Scientist: The target is a bacterial ferritin-like domain-containing protein, with this sequence: MLRPLPGSEPARVLGLLDAFQAAEWAGAEAIGRWIVACADVRLRGGLRVIRARDRRHAALAEARLRSLGGVPGARPSRDLAALCGVVADPGVSDRSKLALLLGRLPAGEDARLGELVRGAQGDAETQALLETIVDDERASLRWLRRMRDALEREGA

The starting design is a 66-residue minibinder: KIINMNDFLDLGFDILDAEEYEDENGIVIEIYRVVDDDGRKYLIIIYDDDDDDDPVLIMIDEDDLE

In silico complex, binder last:
Amino acid sequence: MLRPLPGSEPARVLGLLDAFQAAEWAGAEAIGRWIVACADVRLRGGLRVIRARDRRHAALAEARLRSLGGVPGARPSRDLAALCGVVADPGVSDRSKLALLLGRLPAGEDARLGELVRGAQGDAETQALLETIVDDERASLRWLRRMRDALEREGA
Amino acid sequence: KIINMNDFLDLGFDILDAEEYEDENGIVIEIYRVVDDDGRKYLIIIYDDDDDDDPVLIMIDEDDLE
């Protein structure tokens, strides 16, 4: 027997990449629907950039997954699918979408991204990719916080 | 000057206004007017053709428009 029991580091890396690429594609699709409904031009332009960047992340994670012998097959988690549903809903205001996103994503997403990077330990190429993605996601969150704060000031 | 997507998202400049246009081919153009900490003003033009390519972002110092 040359391989450890299930849950070994290589199997975990494939699972994490598969879950991550699925999440990024779903999020980018939801943002695409948000762009159509978005009323604020400042926010809409930033959403276009974030969507494009998230699609690039999804594509890179999928390509890495395939290069390691994996096949994309995951679906977004139940919680993420629900969040994407709200983000995509034209009946939900920009302020409500921002409040939900920024209330939920930082707490859960920081922990998940940290797990992703640790889960890729021993695979330097995957780890470097995930670290770049983490930095990029932080930039998106900072930009969205600025827009939330601006909209709250203007709406108060 | 071409900037990347993170340069724009992490820019920290104040946004004075933003406009959106659609060119004759249906491609969306976003134009931001921003100001830095030193009071310098810039235009940031975001050209997004919504194909599989990344958007093109161009930053122009307003003083260079003269």

Where does it sit?

Colleague: On a helical surface rich in arginine. The target's Val49, Ile50 and Trp143 form a greasy patch beside Gly45 and Gly46, ringed by Arg42, Arg44, Arg48, Arg51, Arg53, Arg55, Arg56, Arg142 and Arg146. The binder covers it with its first helix and a sheet, reaching the arginines with acidic side chains. All structures and binding effects here come from calculation, not experiment. Each mutant is compared with the template, the best design so far. Edited residues are the binder's, and the partners they touch are the target's.

Scientist: Take Ala18→Ser + Glu20→Lys + Ile46→Leu + Asp50→Ala. Ala18 rests on Val41 and Arg42, Glu20 forms salt bridges with Arg44 and Arg48, Ile46 touches Val49, and Asp50 pairs with Arg51. What happens?

Colleague: The mutant is predicted to be very harmful, and no reliable pose emerges. Removing acids and putting a lysine among arginines probably spoils the charge match, though no edit can be singled out.

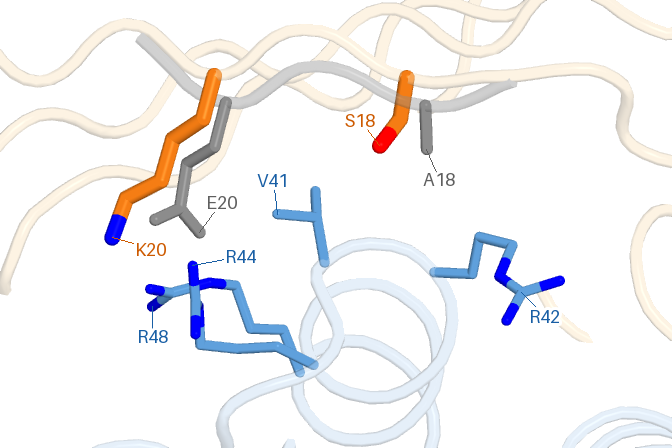
Glu20→Lys and Ala18→Ser laid onto the template's pose near target Val41, Arg42, Arg44 and Arg48, with old side chains gray, new ones orange and target residues blue. These views use one predicted model apiece and draw its polar contacts as dashes; the text counts only contacts that most of the models share.

Scientist: What about Asn6→Tyr + Leu9→Ile + Gly12→Ala + Leu57→Phe? Asn6 hydrogen-bonds to Arg53 and Asp136, and Leu9 lies against Val49, Ile50, Ala139 and Trp143. Gly12 only grazes Arg146, as Leu57 does Val49.

Colleague: The calculation strongly disfavors it, again without a trustworthy pose. Tyrosine may be too large to keep the asparagine's hydrogen bonds, but any of these edits could be responsible.

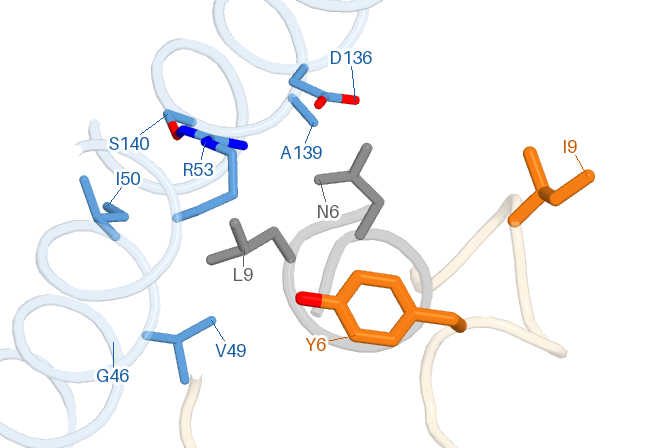
Leu9→Ile and Asn6→Tyr laid onto the template's pose, near target Val49, Ile50, Arg53, Asp136 and Ala139.

Scientist: And Gly12→Leu alone, at that loop glycine skimming Arg146?

Colleague: It is predicted to be harmful. The leucine reaches Arg42, Gly45 and Trp143, but the binder shifts. Its Phe8 and Leu9 find new contacts, while its Met5 leaves target Arg53, Asn6 loses the hydrogen bond to Asp136, and Leu9 leaves Ile50. The added bulk seems to cost the helix its original seating.

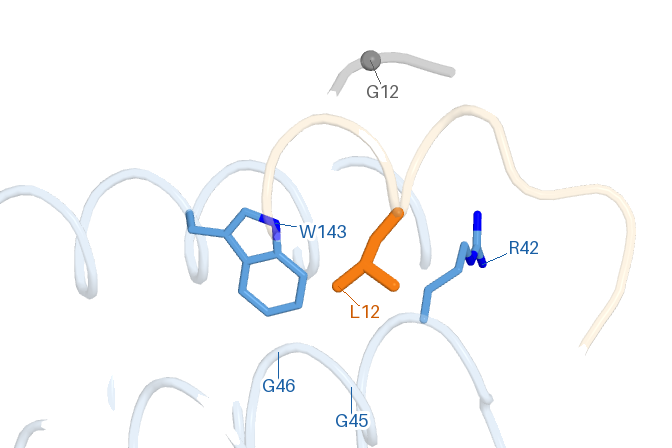
Gly12→Leu with the old binder laid onto the new pose, near target Arg42, Gly45, Gly46 and Trp143.

Scientist: Consider Leu11→Gln + Glu30→Ala + Ile46→Met + Asp54→Lys. Leu11 brushes Arg146, Glu30 lies over Gly45 and pairs with Arg48, Ile46 touches Val49, and Asp54 pairs with Arg56.

Colleague: This mutant is heavily disfavored. Gln11 and Ala30 make no lasting contact, Met46 lies against Arg48, and Lys54 brings positive charge close to Arg56. The binder's Tyr32 also trades its backbone hydrogen bonds to target Arg42 and Gly46 for a bond to Gly45. Lost coverage and charge repulsion could both contribute.

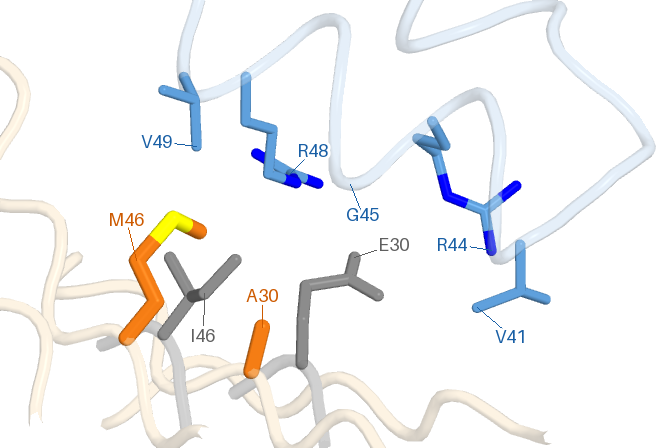
Glu30→Ala and Ile46→Met near target Val41, Arg44, Gly45, Arg48 and Val49.

Scientist: How does Glu20→Leu fare? That glutamate, on the first strand, pairs with Arg44 and Arg48.

Colleague: It is predicted to be very harmful, leaving no dependable pose. Leucine cannot form salt bridges. Together with the earlier lysine mutant, this suggests the position needs its negative charge.

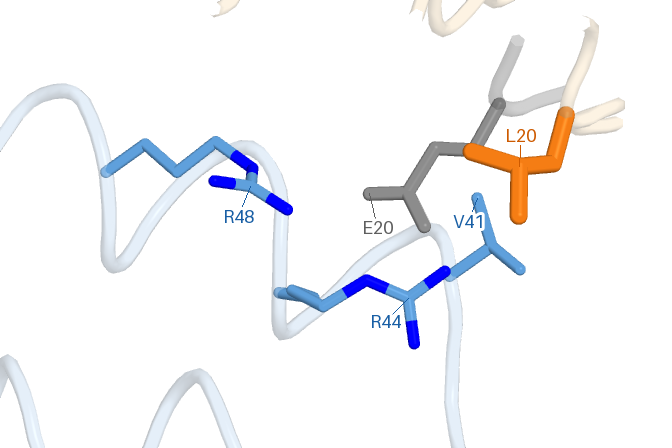
Glu20→Leu near target Val41, Arg44 and Arg48.

Scientist: Asp53→Asn changes a loop residue with no steady partner on the target. Does it matter?

Colleague: It is predicted to be harmless, with no real gain. The asparagine also stays clear of the target, so this charge appears dispensable.

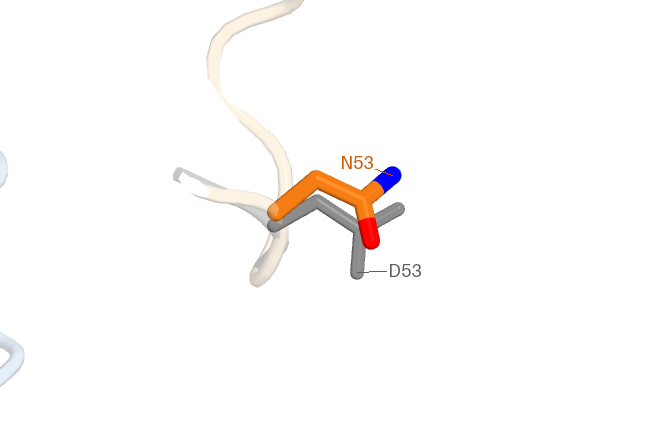
Asp53→Asn, with no target residue near enough to be drawn.

Scientist: And Asp10→Asn? This helix aspartate touches Ala139 and forms a salt bridge with Arg142.

Colleague: The calculation is indifferent, so the template stays. Asn10 hydrogen-bonds to Arg142, and that neutral link apparently serves about as well.

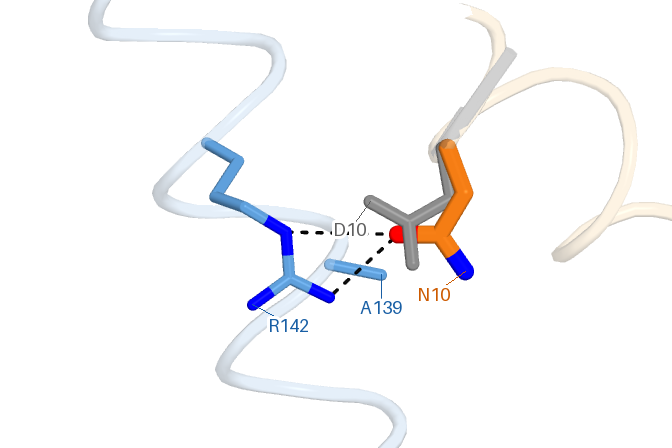
Asp10→Asn near target Ala139 and Arg142.

Scientist: What does Leu57→Phe do by itself? The leucine, on the fourth strand, hardly reaches Val49.

Colleague: It is strongly disfavored, with no credible pose. So faint a contact doesn't explain that, though the ring may crowd the binder's own packing. This edit could have been enough to sink the earlier mutant containing it.

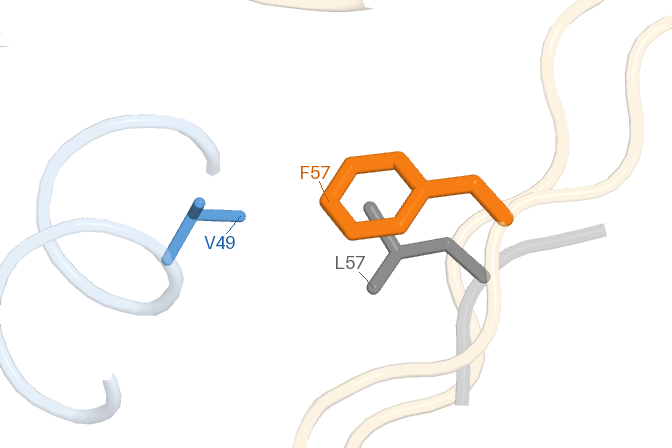
Leu57→Phe near target Val49.

Scientist: And Leu57→Glu, at the same spot beside Val49?

Colleague: Also predicted to be very harmful, and the pose is again uncertain. A charge may be poorly accommodated beside the greasy patch. Taken together, these mutants suggest that both leucine's shape and its nonpolar character matter.

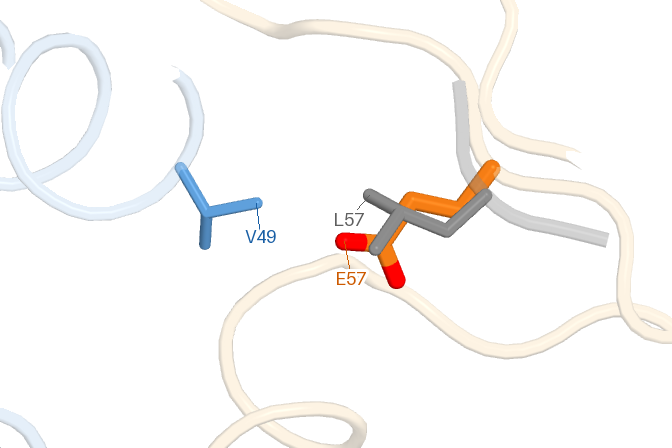
Leu57→Glu near target Val49.

Scientist: Now Glu30→Tyr. On the second strand, the glutamate lies against Gly45 and Arg48 and makes a salt bridge with that arginine.

Colleague: The calculation strongly favors it, and it becomes the template. Tyr30 spreads across Val41, Arg44, Gly45 and Arg48. Glycine leaves room on a helix surface, and a flat ring can fill it while lying against the arginines' long side chains. That fit probably outweighs losing the salt bridges from both Glu30 and the binder's Glu20 to target Arg48.

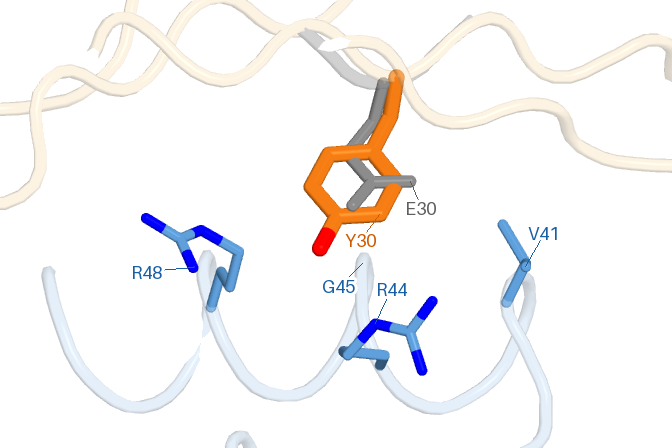
Glu30→Tyr near target Val41, Arg44, Gly45 and Arg48.

Scientist: From that template, what about Phe8→Ser? The helix phenylalanine sits against Val49 and Trp143.

Colleague: It is predicted to be very harmful. Serine makes no steady contact, and the binder's Leu9 and Tyr32 lose their packing on target Ile50 and Gly45, respectively. Fresh contacts elsewhere don't compensate, probably because the greasy patch needs a large side chain over it.

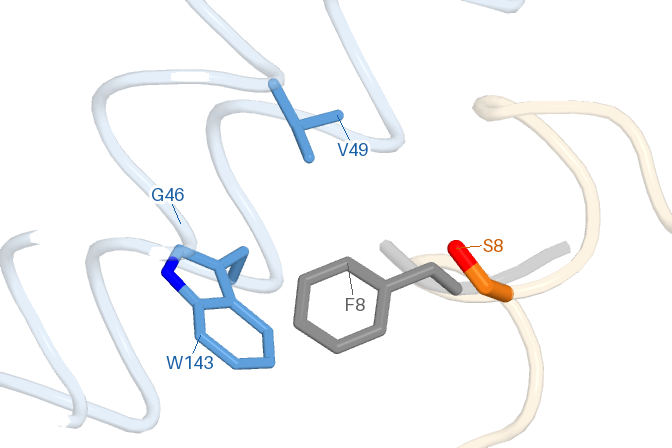
Phe8→Ser near target Gly46, Val49 and Trp143.

Scientist: Consider Leu9→Met + Glu19→Tyr + Asp50→Asn + Asp54→Asn. Leu9 now touches Val49, Ile50 and Trp143, its backbone bonding to Arg146. Glu19 grazes Val41, Asp50 pairs with Arg48 and Arg51, and Asp54 with Arg56.

Colleague: The calculation disfavors this mutant. Met9 keeps the leucine's contacts and adds Gly46 and Ala139, while Tyr19 still only skims Val41. Asn50 and Asn54 hydrogen-bond to Arg48 and Arg56, and the binder's Asp52 loses its salt bridge to target Arg55. Shedding so much negative charge may outweigh the extra packing, but the effects can't be separated.

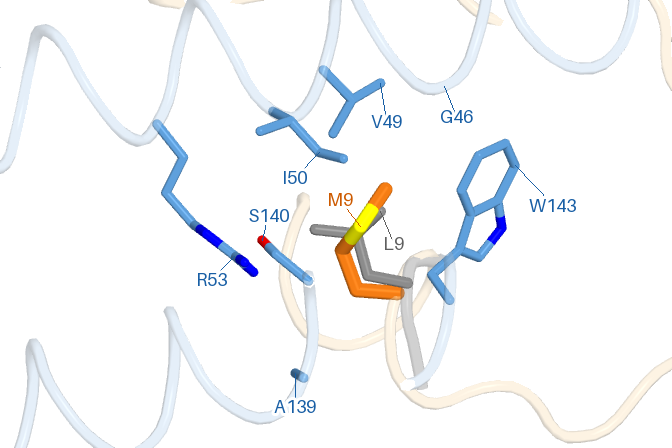
Leu9→Met near target Gly46, Val49, Ile50, Ala139 and Trp143.

Scientist: What about Asp53→Asn on this template, where the aspartate still has no steady partner?

Colleague: Once more it is predicted to be harmless, and it isn't kept. The asparagine finds no partner either, which suggests that an acid's placement matters more than the binder's total charge.

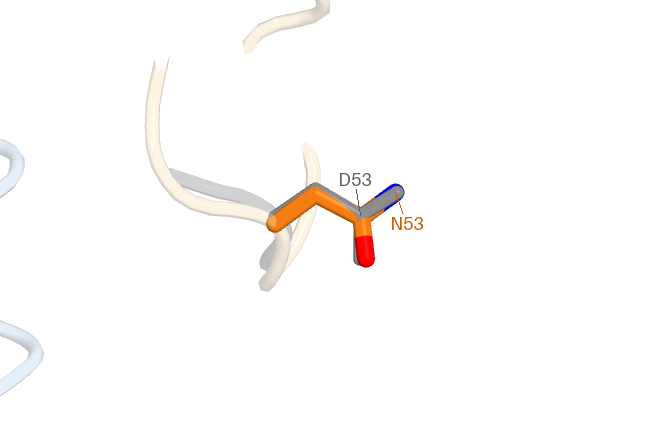
Asp53→Asn, with no target residue within drawing range.

Scientist: Take Phe8→Tyr + Asp23→Leu + Tyr32→Gln + Tyr42→Trp. Phe8 covers Val49 and Trp143. Tyr32 rests on Arg42 and Gly45 and hydrogen-bonds to the backbone of Arg42 and Gly46. The binder's Asp23 and Tyr42 have no lasting target contact.

Colleague: The combination is predicted to be helpful, and all its edits enter the template. Tyr8 keeps the ring's contacts and adds Gly46, Gln32 retains the bond to the Arg42 backbone, and Leu23 and Trp42 stay off the target. Elsewhere, the binder's Asp14 gains a salt bridge to target Arg153, its Asp37 pairs with Arg146, and its Ile15 backbone bonds to Arg42. The binder may settle more snugly, but no single edit can take the credit.

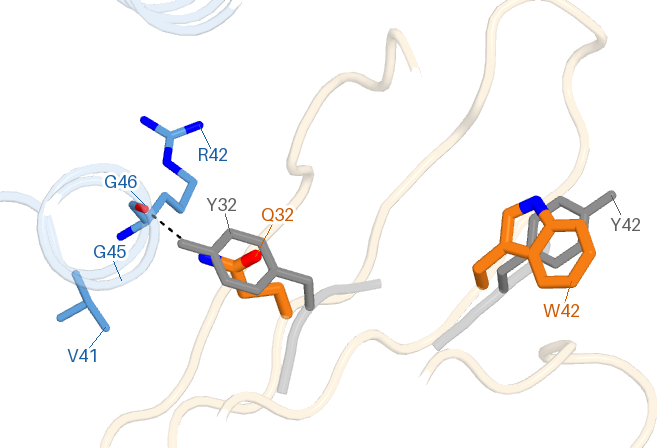
Tyr32→Gln and Tyr42→Trp, with target Val41, Arg42, Gly45 and Gly46.

Scientist: Then Asp37→Trp, at the loop aspartate now paired with Arg146?

Colleague: It is predicted to be harmless, though no improvement. Trp37 finds no steady partner. The binder's Phe13 loses its backbone bond to target Arg146, and its Asp14 loses salt bridges to Arg146 and Arg153. The contacts don't explain why this costs so little; perhaps those links contribute only weakly.

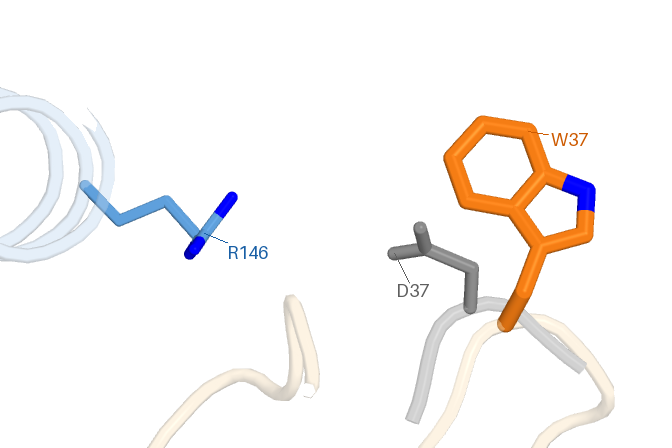
Asp37→Trp near target Arg146.

Scientist: And Leu9→Ile alone, where the leucine meets Val49, Ile50 and Trp143?

Colleague: The calculation rates it about even, so leucine stays. Ile9 keeps Val49 and Ile50 and exchanges Trp143 for Arg53 and Ala139. The binder's Asp50 gains a salt bridge to target Arg48, while its Asn6 and Asp10 lose their links to Asp136 and Arg142. Either branched, greasy side chain seems to suit this spot.

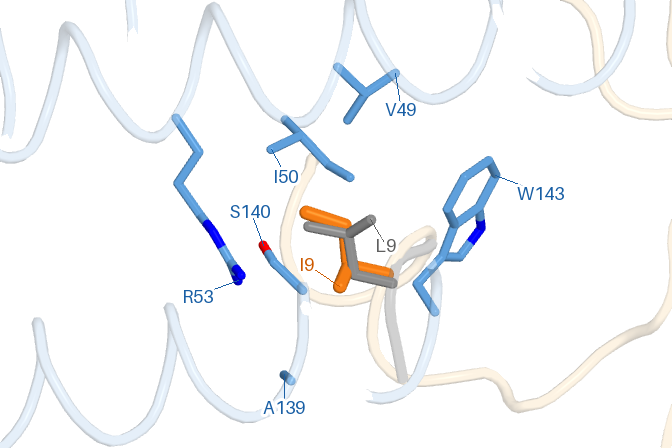
Leu9→Ile near target Val49, Ile50, Arg53, Ala139 and Trp143.

Scientist: What about Met5→Arg + Gly12→His + Ile15→Glu + Leu16→Gly? Met5 lies on Val49, Ala52 and Arg53. Ile15 touches Arg42 and Trp143, its backbone bonding to Arg42. Gly12 and Leu16 just brush Arg146 and Arg42, respectively.

Colleague: It is strongly disfavored. The binder's new Arg5 still touches Val49 and Arg53 but puts positive charge near target Arg56. His12 leans on Arg146, while Glu15 and Gly16 make no steady contact. The binder's Asp14 and Asp37 also lose their salt bridges to target Arg146. Repulsion, lost packing and a glycine loosening the strand are all plausible causes.

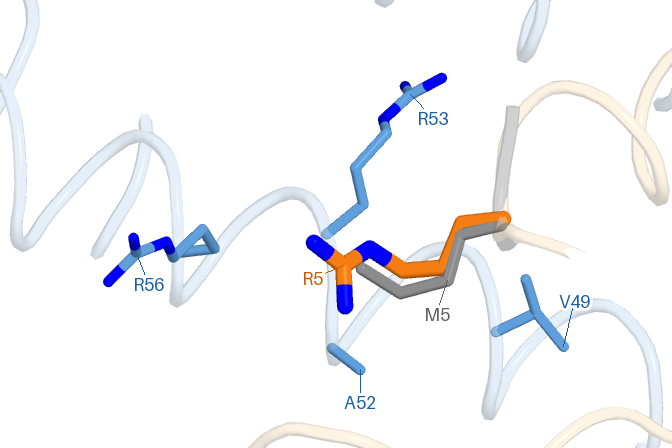
Met5→Arg near target Val49, Ala52, Arg53 and Arg56.

Scientist: Which design comes out best overall?

Colleague: The one carrying Phe8→Tyr + Asp23→Leu + Glu30→Tyr + Tyr32→Gln + Tyr42→Trp. The calculation favors it strongly over the start and models its interface with confidence. Its sequence is: KIINMNDYLDLGFDILDAEEYELENGIVIYIQRVVDDDGRKWLIIIYDDDDDDDPVLIMIDEDDLE

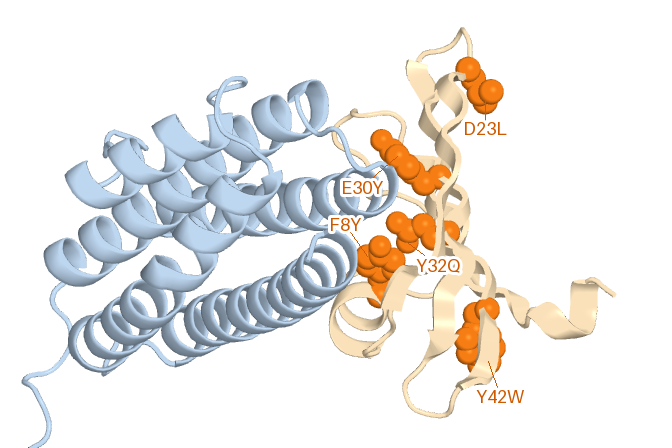
The whole final complex, with the target pale blue, the binder pale orange and side chains that differ from the start as orange spheres.

Scientist: So what does this target want from a binder?

Colleague: The predictions favor a nonpolar center with well-placed acids around it. On the binder, that means an aromatic ring at position 8 and leucine or isoleucine at 9, covering the target's Val49, Ile50 and Trp143. The binder's Met5, Ile15 and Ile46 extend that packing, and its Leu57 is best left alone. The clearest gain is tyrosine at binder position 30, lying over target Gly45 between Arg44 and Arg48.

Among the binder's acids, the predictions most clearly favor keeping Glu20, opposite target Arg44. The loop aspartates facing target Arg51, Arg55 and Arg56 look worth keeping too, on less direct evidence, whereas binder Asp10, Asp37 and Asp53 each tolerate a neutral replacement. The calculation disfavors a small polar residue at binder position 8, bulk at 12, and a ring or an acid at 57. Positive charge facing the target's arginines also looks worth avoiding, although it appears only in mutants with several edits.